The binder covers a patch of a Verrucomicrobiota DUF4255 domain-containing protein made up of strands, a loop and one face of a helix. Aromatic and aliphatic side chains share this surface with acidic residues on the strands and loop and with lysines on the helix. The binder is a helical miniprotein of 89 residues.

Target sequence: MTFSEFYQLLESHPDHGITLTLPDQTQAPSHFHITEVASISKAFLDCGGRQHSENSCVLQIWVADDFDHRIKARKLIKILTKARALFVSEDIPVEFEHEAPVLTRLPIETHIVDKDVIIFTLHSKEADCLAKDLCLPKRDFSLPDIPSRSSIAARR

Starting binder sequence: SERRALRELRQLLRWLILQFEFDDDEDDRDDARRSMRSMYRLVEDHDFARRLLERVIEAFEEYVRGGRIEEFQEVLERMLALVERRLRQ

Predicted starting complex, target first:
């Protein structure tokens, strides 16, 4: 899901709450906070020596003991409107990040709009070799094409 | 531990800075009160963190009574810097 798609979805449902379903199918606590909106740029070499760059919008989450806290899409829209100036393109993926105990940054796989809440399902990020045809040794003539990894979480 | 209390206080401060970056309403202020009350229970036994949070609460109440938002924002940034400095030690 790109920033522009995410922003438009929130604008369509300004009074909805937000929930996160983790890759293990559990729910993040409903009282999570957004503590940061970041523009993250990654420049890297793949295993074939080709240069790549990736950009993402990262929302850092934090969970505390204020169990009645609920974020509304309206408040997130205000934050994202200011943060738009950080991005060179709105055609960049949105990811959710949590720091403790291990830093985890997860892209959005899909969403469902329920009566009072937007439910985002997060996907586990897999390592990807963007030059996999250059990095994988040729075995024989009958070797099938090497499949791409998950279409949603192809970030490094 | 003091380090855990400081990490949680850092996250509260980051959140408060973001919450009060724009026009705030009464729901935003009530939300902040609840979050600061909850944080107080976590930090009350850790003098350094407790004193920083007490300064934040005082500045918030001055703002709510009609003080300037810029003064509250400045306190938030100062307290965050102190917490981050302590965490590097």
């Amino acid at each position: 899901m790109t920033f522009s798609e995410f922003y438009q979805l929130l604008e369509s449902h300004p009074d909805h709450g937000i929930t996160l379903t983790l890759p293990d199918q559990t729910q993040a606590p409903s009282h999570f906070h957004i503590t940061e909106v970041a523009s993250i740029s990654k420049a890297f070499l793949d295993c074939g020596g080709r240069q790549h760059s990736e950009n993402s919008c990262v929302l850092q989450i934090w969970v505390a003991d204020d169990f009645d806290h609920r974020i509304k899409a309206r408040k997130l829209i205000k934050i994202l409107t200011k943060a738009r100036a950080l991005f060179v393109s709105e055609d960049i993926p949105v990811e959710f990040e949590h720091e403790a105990p291990v830093l985890t940054r997860l892209p959005i796989e899909t969403h469902i709009v329920d009566k009072d809440v937007i439910i985002f399902t997060l996907h586990s990020k897999e390592a990807d070799c963007l030059a996999k045809d250059l990095c994988l040794p040729k075995r024989d003539f009958s070797l099938p094409d090497i499949p791409s990894r998950s279409s949603i979480a192809a970030r490094r | 531990s003091e380090r855990r209390a400081l990490r949680e206080l850092r996250q509260l401060l980051r959140w408060l800075i973001l919450q009060f970056e724009f026009d705030d309403d009464e729901d935003d202020r009530d939300d902040a009160r609840r979050s600061m009350r909850s944080m107080y229970r976590l930090v009350e036994d850790h003098d350094f963190a407790r004193r920083l949070l007490e300064r934040v609460i005082e500045a918030f109440e001055e703002y709510v009574r009609g003080g300037r938002i810029e003064e509250f924002q400045e306190v938030l940034e100062r307290m965050l810097a102190l917490v981050e400095r302590r965490l590097r030690q």

Every structure and binding effect here is a computer prediction, not a measurement. Each mutant is made from, and compared with, the best design so far, called the template. All changes are in the binder.

## Mutant 1: W15F

Problem: W15, in the binder's first helix, rests against target H33, W62 and H69. True or false: W15F would cost the binder some of its binding.

Solution: False; predicted binding is retained. F15 meets the same residues, so a smaller aromatic ring seems sufficient here. The template stays as it is.

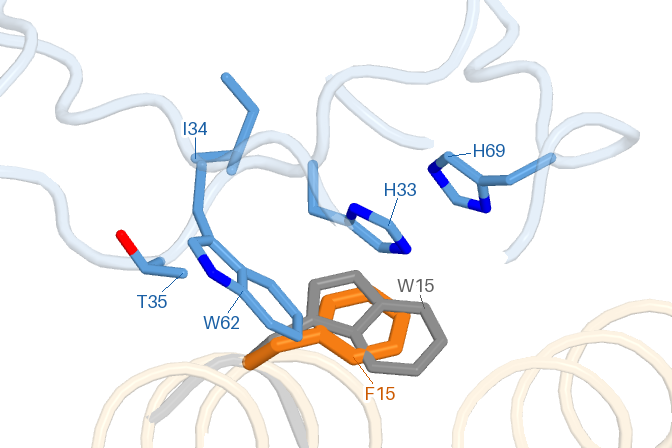
W15F near target H33, W62 and H69, with the old side chain in gray, the new one in orange and target residues in blue. Dashes in these pictures mark polar contacts in a single prediction; only those that persist from model to model count as bonds in the text.

## Mutant 2: R10Y and S35A

Problem: R10, in the first helix, forms a salt bridge with target E99, and S35, in the second, hydrogen-bonds to target D66. Comment on whether R10Y with S35A favours or disfavours binding.

Solution: The pair favours predicted binding and enters the template. Y10 has no lasting contact and A35 only grazes target D66, while binder R14 gains a salt bridge to target E36. That new pairing may help, as may alanine's preference for helices, but neither change can be credited alone.

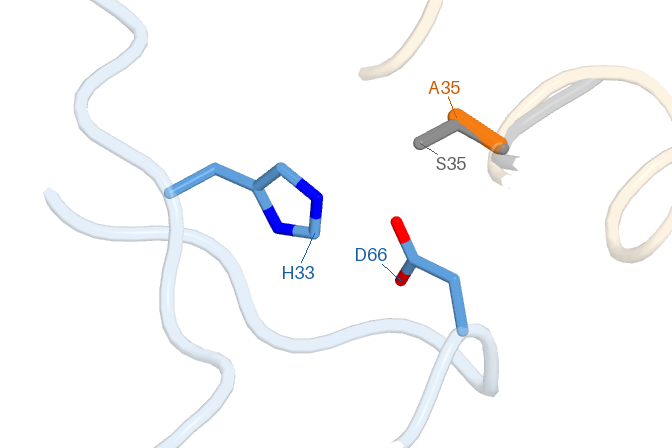
S35A beside target H33 and D66.

## Mutant 3: R14K

Problem: R14, in the first helix, now pairs with target E36. Is the effect of R14K on affinity positive, negative, or null?

Solution: Positive, as modelled, and K14 is carried forward. Lysine keeps the salt bridge and also hydrogen-bonds to target Q60. Its compact charged tip may fit among these polar groups better than arginine's broad one.

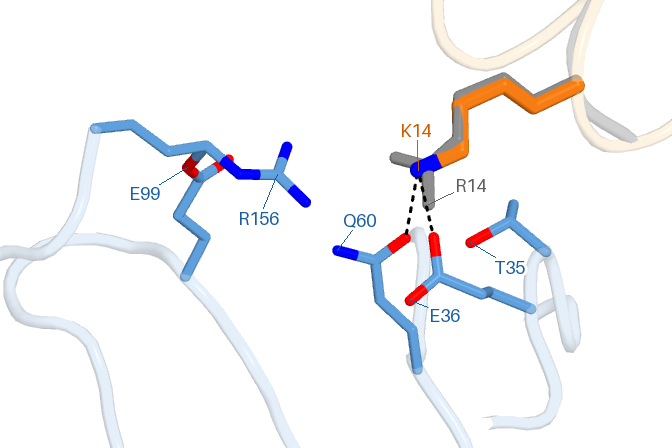
R14K among target T35, E36, Q60 and E99.

## Mutant 4: E8K

Problem: E8, in the first helix, hydrogen-bonds to target W62. If we swap in E8K, does the binder hold onto the target any differently?

Solution: Yes, it is predicted to lose much of its hold, and E8 stays. K8 only brushes target W62. Glutamate can accept a hydrogen bond from the tryptophan ring's NH and lysine cannot, which probably explains the loss.

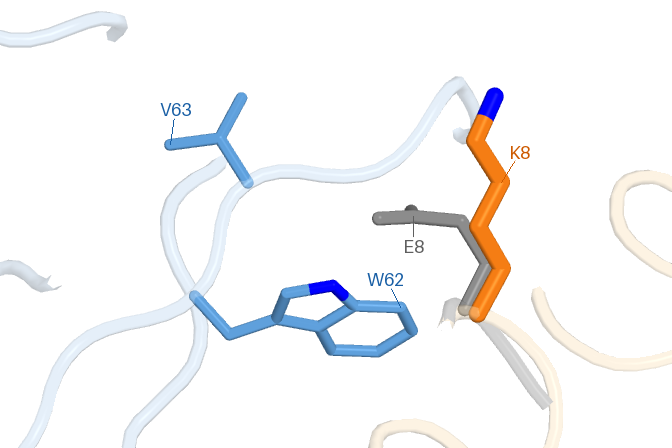
E8K next to target W62 and V63.

## Mutant 5: E8I, E21Q and D31V

Problem: E8 bonds to target W62, E21 in the binder's loop pairs with target K82, and D31 in the second helix grazes target H69. Does the E8I, E21Q, D31V mutant bind more tightly than the template?

Solution: No; predicted binding is far weaker, and the mutant is dropped. The hydrogen bond and salt bridge both disappear, and V31 only skims target H33 and H69. Isoleucine cannot accept a hydrogen bond either, which fits the E8K result, though the other changes may contribute.

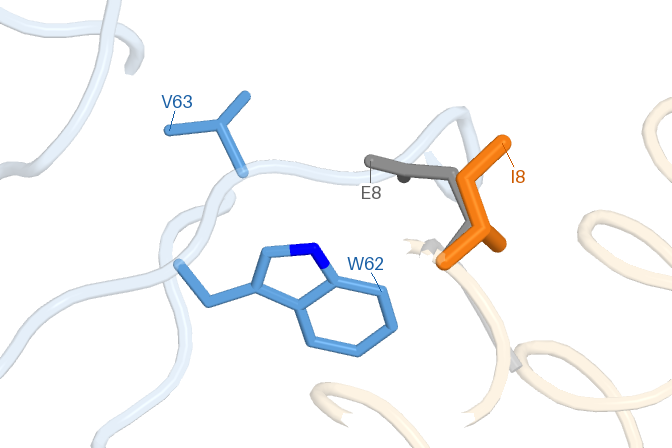
E8I next to target W62 and V63.

## Mutant 6: Q11K

Problem: Q11, in the first helix, lies against target W62. True or false: Q11K would weaken binding.

Solution: False; computed binding is about the same, so the template keeps Q11. K11 still lies against target W62 and adds a salt bridge to target E99, but binder K14 loses its hydrogen bond to target Q60. Gain and loss may cancel.

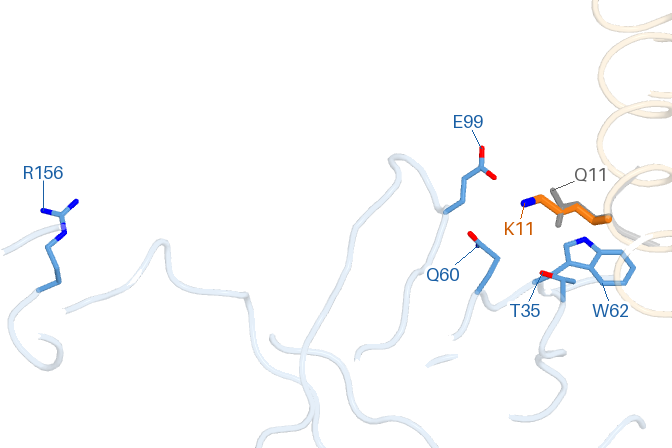
Q11K among target Q60, W62 and E99.

## Mutant 7: L12G, Q19D and A35R

Problem: In the first helix, L12 leans on target W62 and Q19 makes a backbone hydrogen bond with target K75. A35 grazes target D66. Do L12G, Q19D and A35R together favour or disfavour binding?

Solution: They strongly disfavour predicted binding and are discarded. No reliable bound arrangement emerges, so new contacts cannot be described. Glycine removes a hydrophobic side chain and tends to loosen helices, and arginine may crowd the interface, but the cause is unresolved.

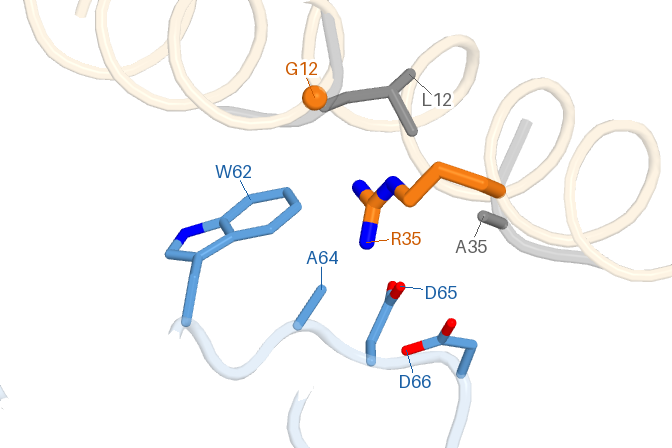
A35R and L12G near target W62, A64, D65 and D66.

## Mutant 8: E8F, L12D and E21Y

Problem: E8 and L12 both contact target W62, and E21 pairs with target K82. Is the effect of E8F, L12D and E21Y on affinity positive, negative, or null?

Solution: Strongly negative in the prediction, so none is kept. F8 lies against target W62 and A64, and Y21 against target K82, but D12 makes no lasting contact and binder W15 leaves target W62. The new rings apparently cannot make up for the lost polar bonds and a charge in place of leucine.

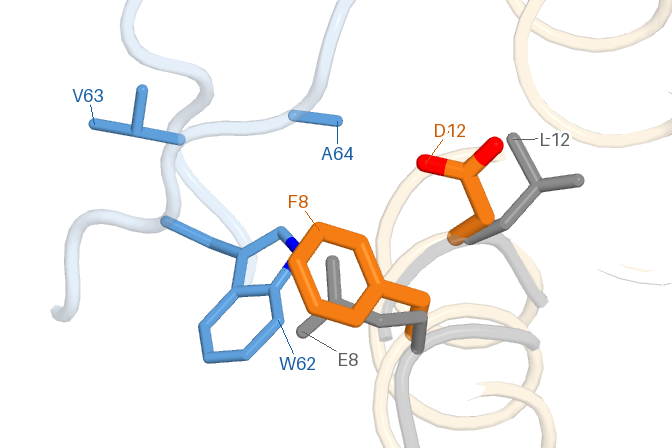
E8F and L12D near target W62, V63 and A64.

## Mutant 9: W15F and S38V

Problem: W15 contacts target H33 and W62. S38, in the second helix, sits against target D66 and hydrogen-bonds to its backbone. With W15F and S38V swapped in, does the binder hold on any differently?

Solution: Not really; the modelled hold is as before, and the template stands. F15 keeps the same partners, while V38 gives up the hydrogen bond and nestles against target D65 and D66. The serine's bond therefore looks replaceable.

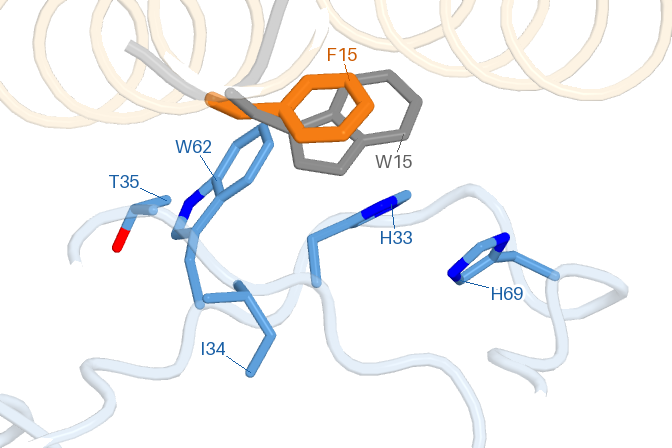
W15F with target H33, T35, W62 and H69.

## Mutant 10: L42E

Problem: L42, in the second helix, has no lasting contact with the target. Does the L42E mutant bind more tightly than the template?

Solution: No, predicted binding is essentially unchanged, and L42 stays. E42 brings a negative charge close to target D65. At this edge of the interface, water may screen the repulsion.

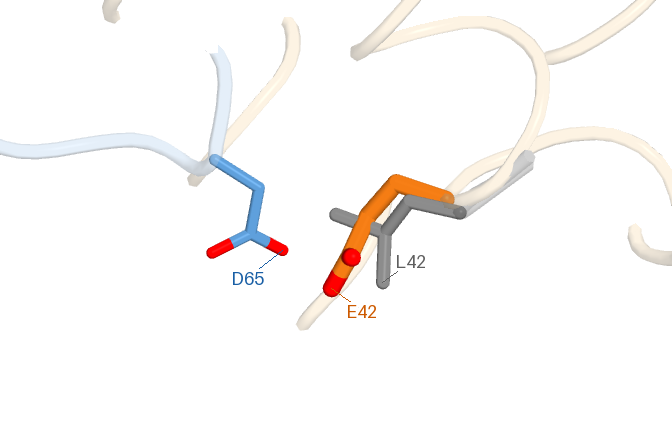
L42E near target D65.

## Mutant 11: R29A, E71D and R85E

Problem: R29 in the second helix and E71 and R85 in the fourth make no sustained contact with the target. True or false: R29A, E71D and R85E together would cost some binding.

Solution: False; binding is expected to be retained, and the template is unchanged. The new residues also stay clear of the target, which probably explains why the shift in charge matters so little.

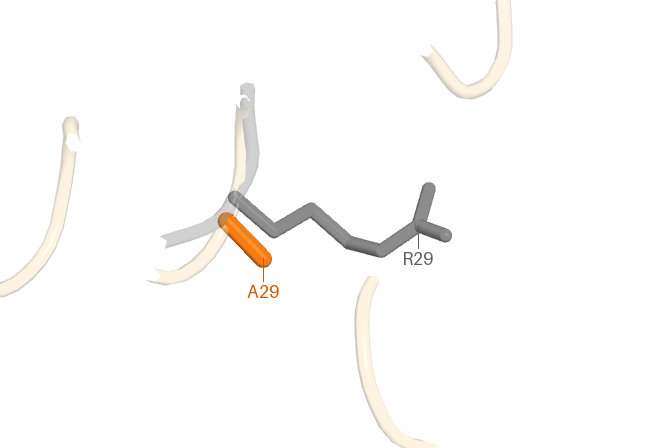
R29A, with no target residue close enough to be drawn.

## Mutant 12: Q11K, W15F and Q19W

Problem: Q11 touches target W62, W15 touches target H33 and W62, and Q19 makes a backbone hydrogen bond with target K75. Comment on whether Q11K, W15F and Q19W together favour or disfavour binding.

Solution: They favour predicted binding, and all three enter the template. K11 pairs with target E99, and F15 also reaches target H69. W19 keeps the backbone bond and spreads over target I71, K75 and I79. Since Q11K and W15F were each neutral earlier, covering this hydrophobic patch is the likeliest benefit, although the changes may cooperate.

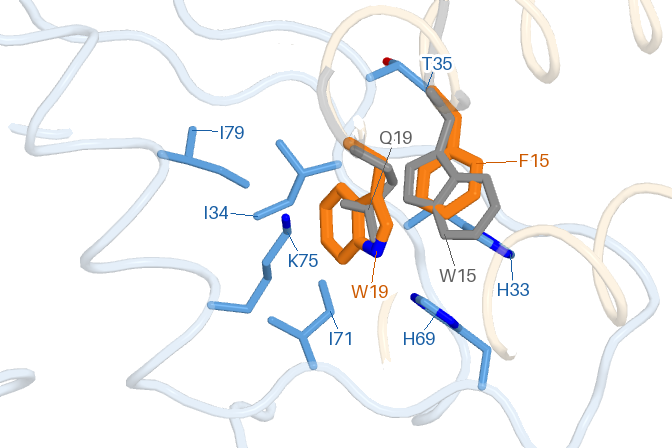
W15F and Q19W against target H33, H69, I71, K75 and I79.

## Mutant 13: L12I, K14L and F22Y

Problem: L12 contacts target W62, K14 lies along target T35 and pairs with target E36, and F22 in the loop rests on target K78 and K82. Is the effect of L12I, K14L and F22Y on affinity positive, negative, or null?

Solution: The computed effect is strongly negative, and the mutant is set aside. I12 still touches target W62, but binder F15 no longer does. L14 keeps target T35 without the salt bridge, and Y22 meets target I79 and K82. The lost charge is a plausible cause, though it is not tested alone.

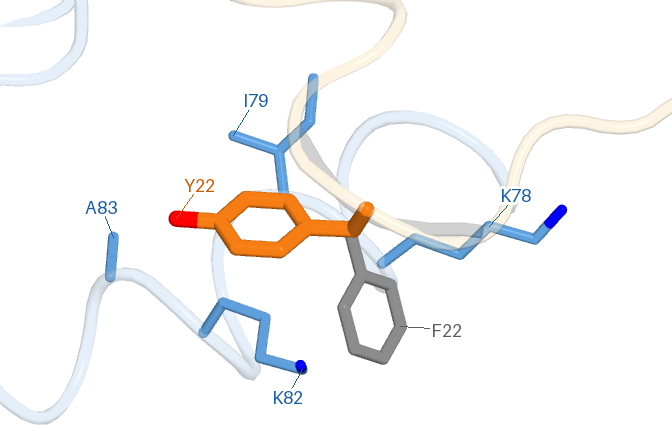
F22Y beside target K78, I79 and K82.

## Mutant 14: K11Q and W19L

Problem: K11 touches target W62 and pairs with target E99, while W19 covers target I71, K75 and I79. If we swap in K11Q and W19L, does the binder hold on any differently?

Solution: Yes, it is predicted to lose hold, so the template stands. Q11 keeps target W62 but lacks the salt bridge, and L19 reaches only target K75. Either loss could be responsible.

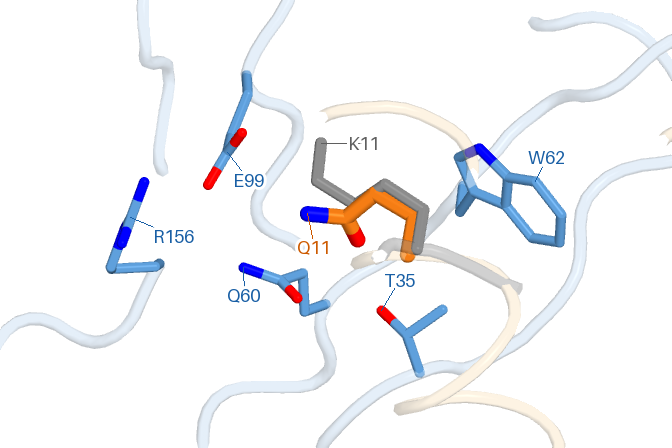
K11Q among target Q60, W62 and E99.

## Mutant 15: W19L

Problem: Besides covering target I71, K75 and I79, W19 makes a backbone hydrogen bond with that lysine. Does W19L alone bind more tightly than the template?

Solution: No; modelled binding is weaker, and W19 stays. L19 loses the bond and both isoleucines, and binder F15 and D31 slip off target H69. Hydrophobicity alone seems insufficient without tryptophan's reach. This change could also account for the previous mutant's loss.

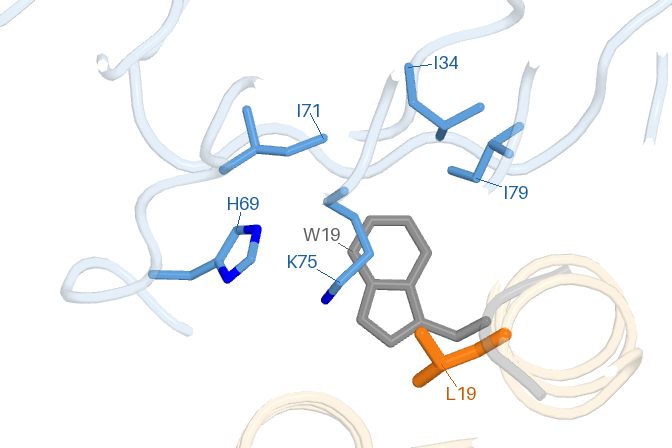
W19L near target H69, I71, K75 and I79.

## Mutant 16: R7N, E8K and A35Q

Problem: R7, in the first helix, has no lasting target contact, E8 bonds to target W62, and A35 grazes target H33 and D66. True or false: R7N, E8K and A35Q together would cost some binding.

Solution: True, much of the predicted binding is lost, and none is adopted. Q35 settles against target H33 and hydrogen-bonds to target D66, but neither N7 nor K8 engages the target. E8K alone was very costly earlier, so it is the likely cause.

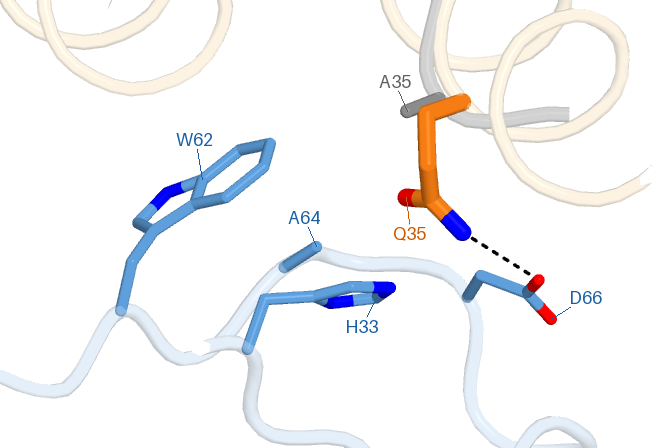
A35Q near target H33, W62 and D66.

## Mutant 17: F22W

Problem: F22 rests on target K78 and K82. Does F22W favour or disfavour binding?

Solution: It is predicted to do neither, and F22 stays. W22 keeps target K82 and trades target K78 for I79. Either ring seems able to lie along this helix face.

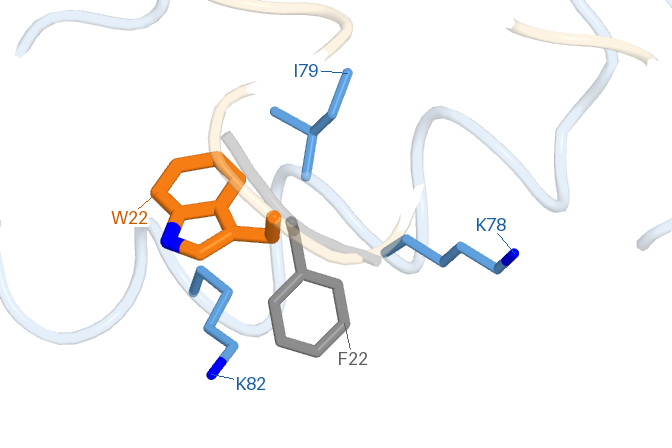
F22W beside target K78, I79 and K82.

## What this target wants

The best design is mutant 12, which carries R10Y, Q11K, R14K, W15F, Q19W and S35A. It is predicted to bind far better than the starting design, and its modelled interface is a confident one.

Final binder sequence: SERRALRELYKLLKFLILWFEFDDDEDDRDDARRAMRSMYRLVEDHDFARRLLERVIEAFEEYVRGGRIEEFQEVLERMLALVERRLRQ

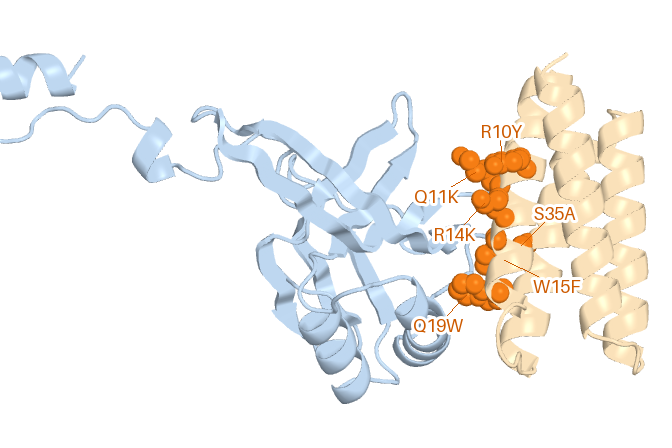
The whole final complex, with the target in pale blue, the binder in pale orange and side chains that differ from the start as orange spheres.

The predictions favour an interface carried mainly by the binder's first helix. Around target W62, they favour glutamate at position 8 as a hydrogen-bond acceptor, with L12 and M39 as hydrophobic neighbours and either phenylalanine or tryptophan at 15. At 14, lysine is preferred to arginine, facing target E36. Lysine at 11 reaches target E99, though it shows no gain alone.

Toward the target's helix, the predictions favour tryptophan at 19, spanning target I71, K75 and I79. Binder L18, never varied, covers target I34, T35 and I79, and position 22 accepts phenylalanine or tryptophan. Binder D25 and D28, also untested, pair with target K78 and K75. Positions 29, 38, 42, 71 and 85 tolerate the changes tried.

The clearest things to avoid are lysine at 8 and leucine at 19. Every mutant that replaces E8 or L12, or removes the charge at 14, is predicted to bind far more weakly, although the evidence for the last two comes only from combined changes.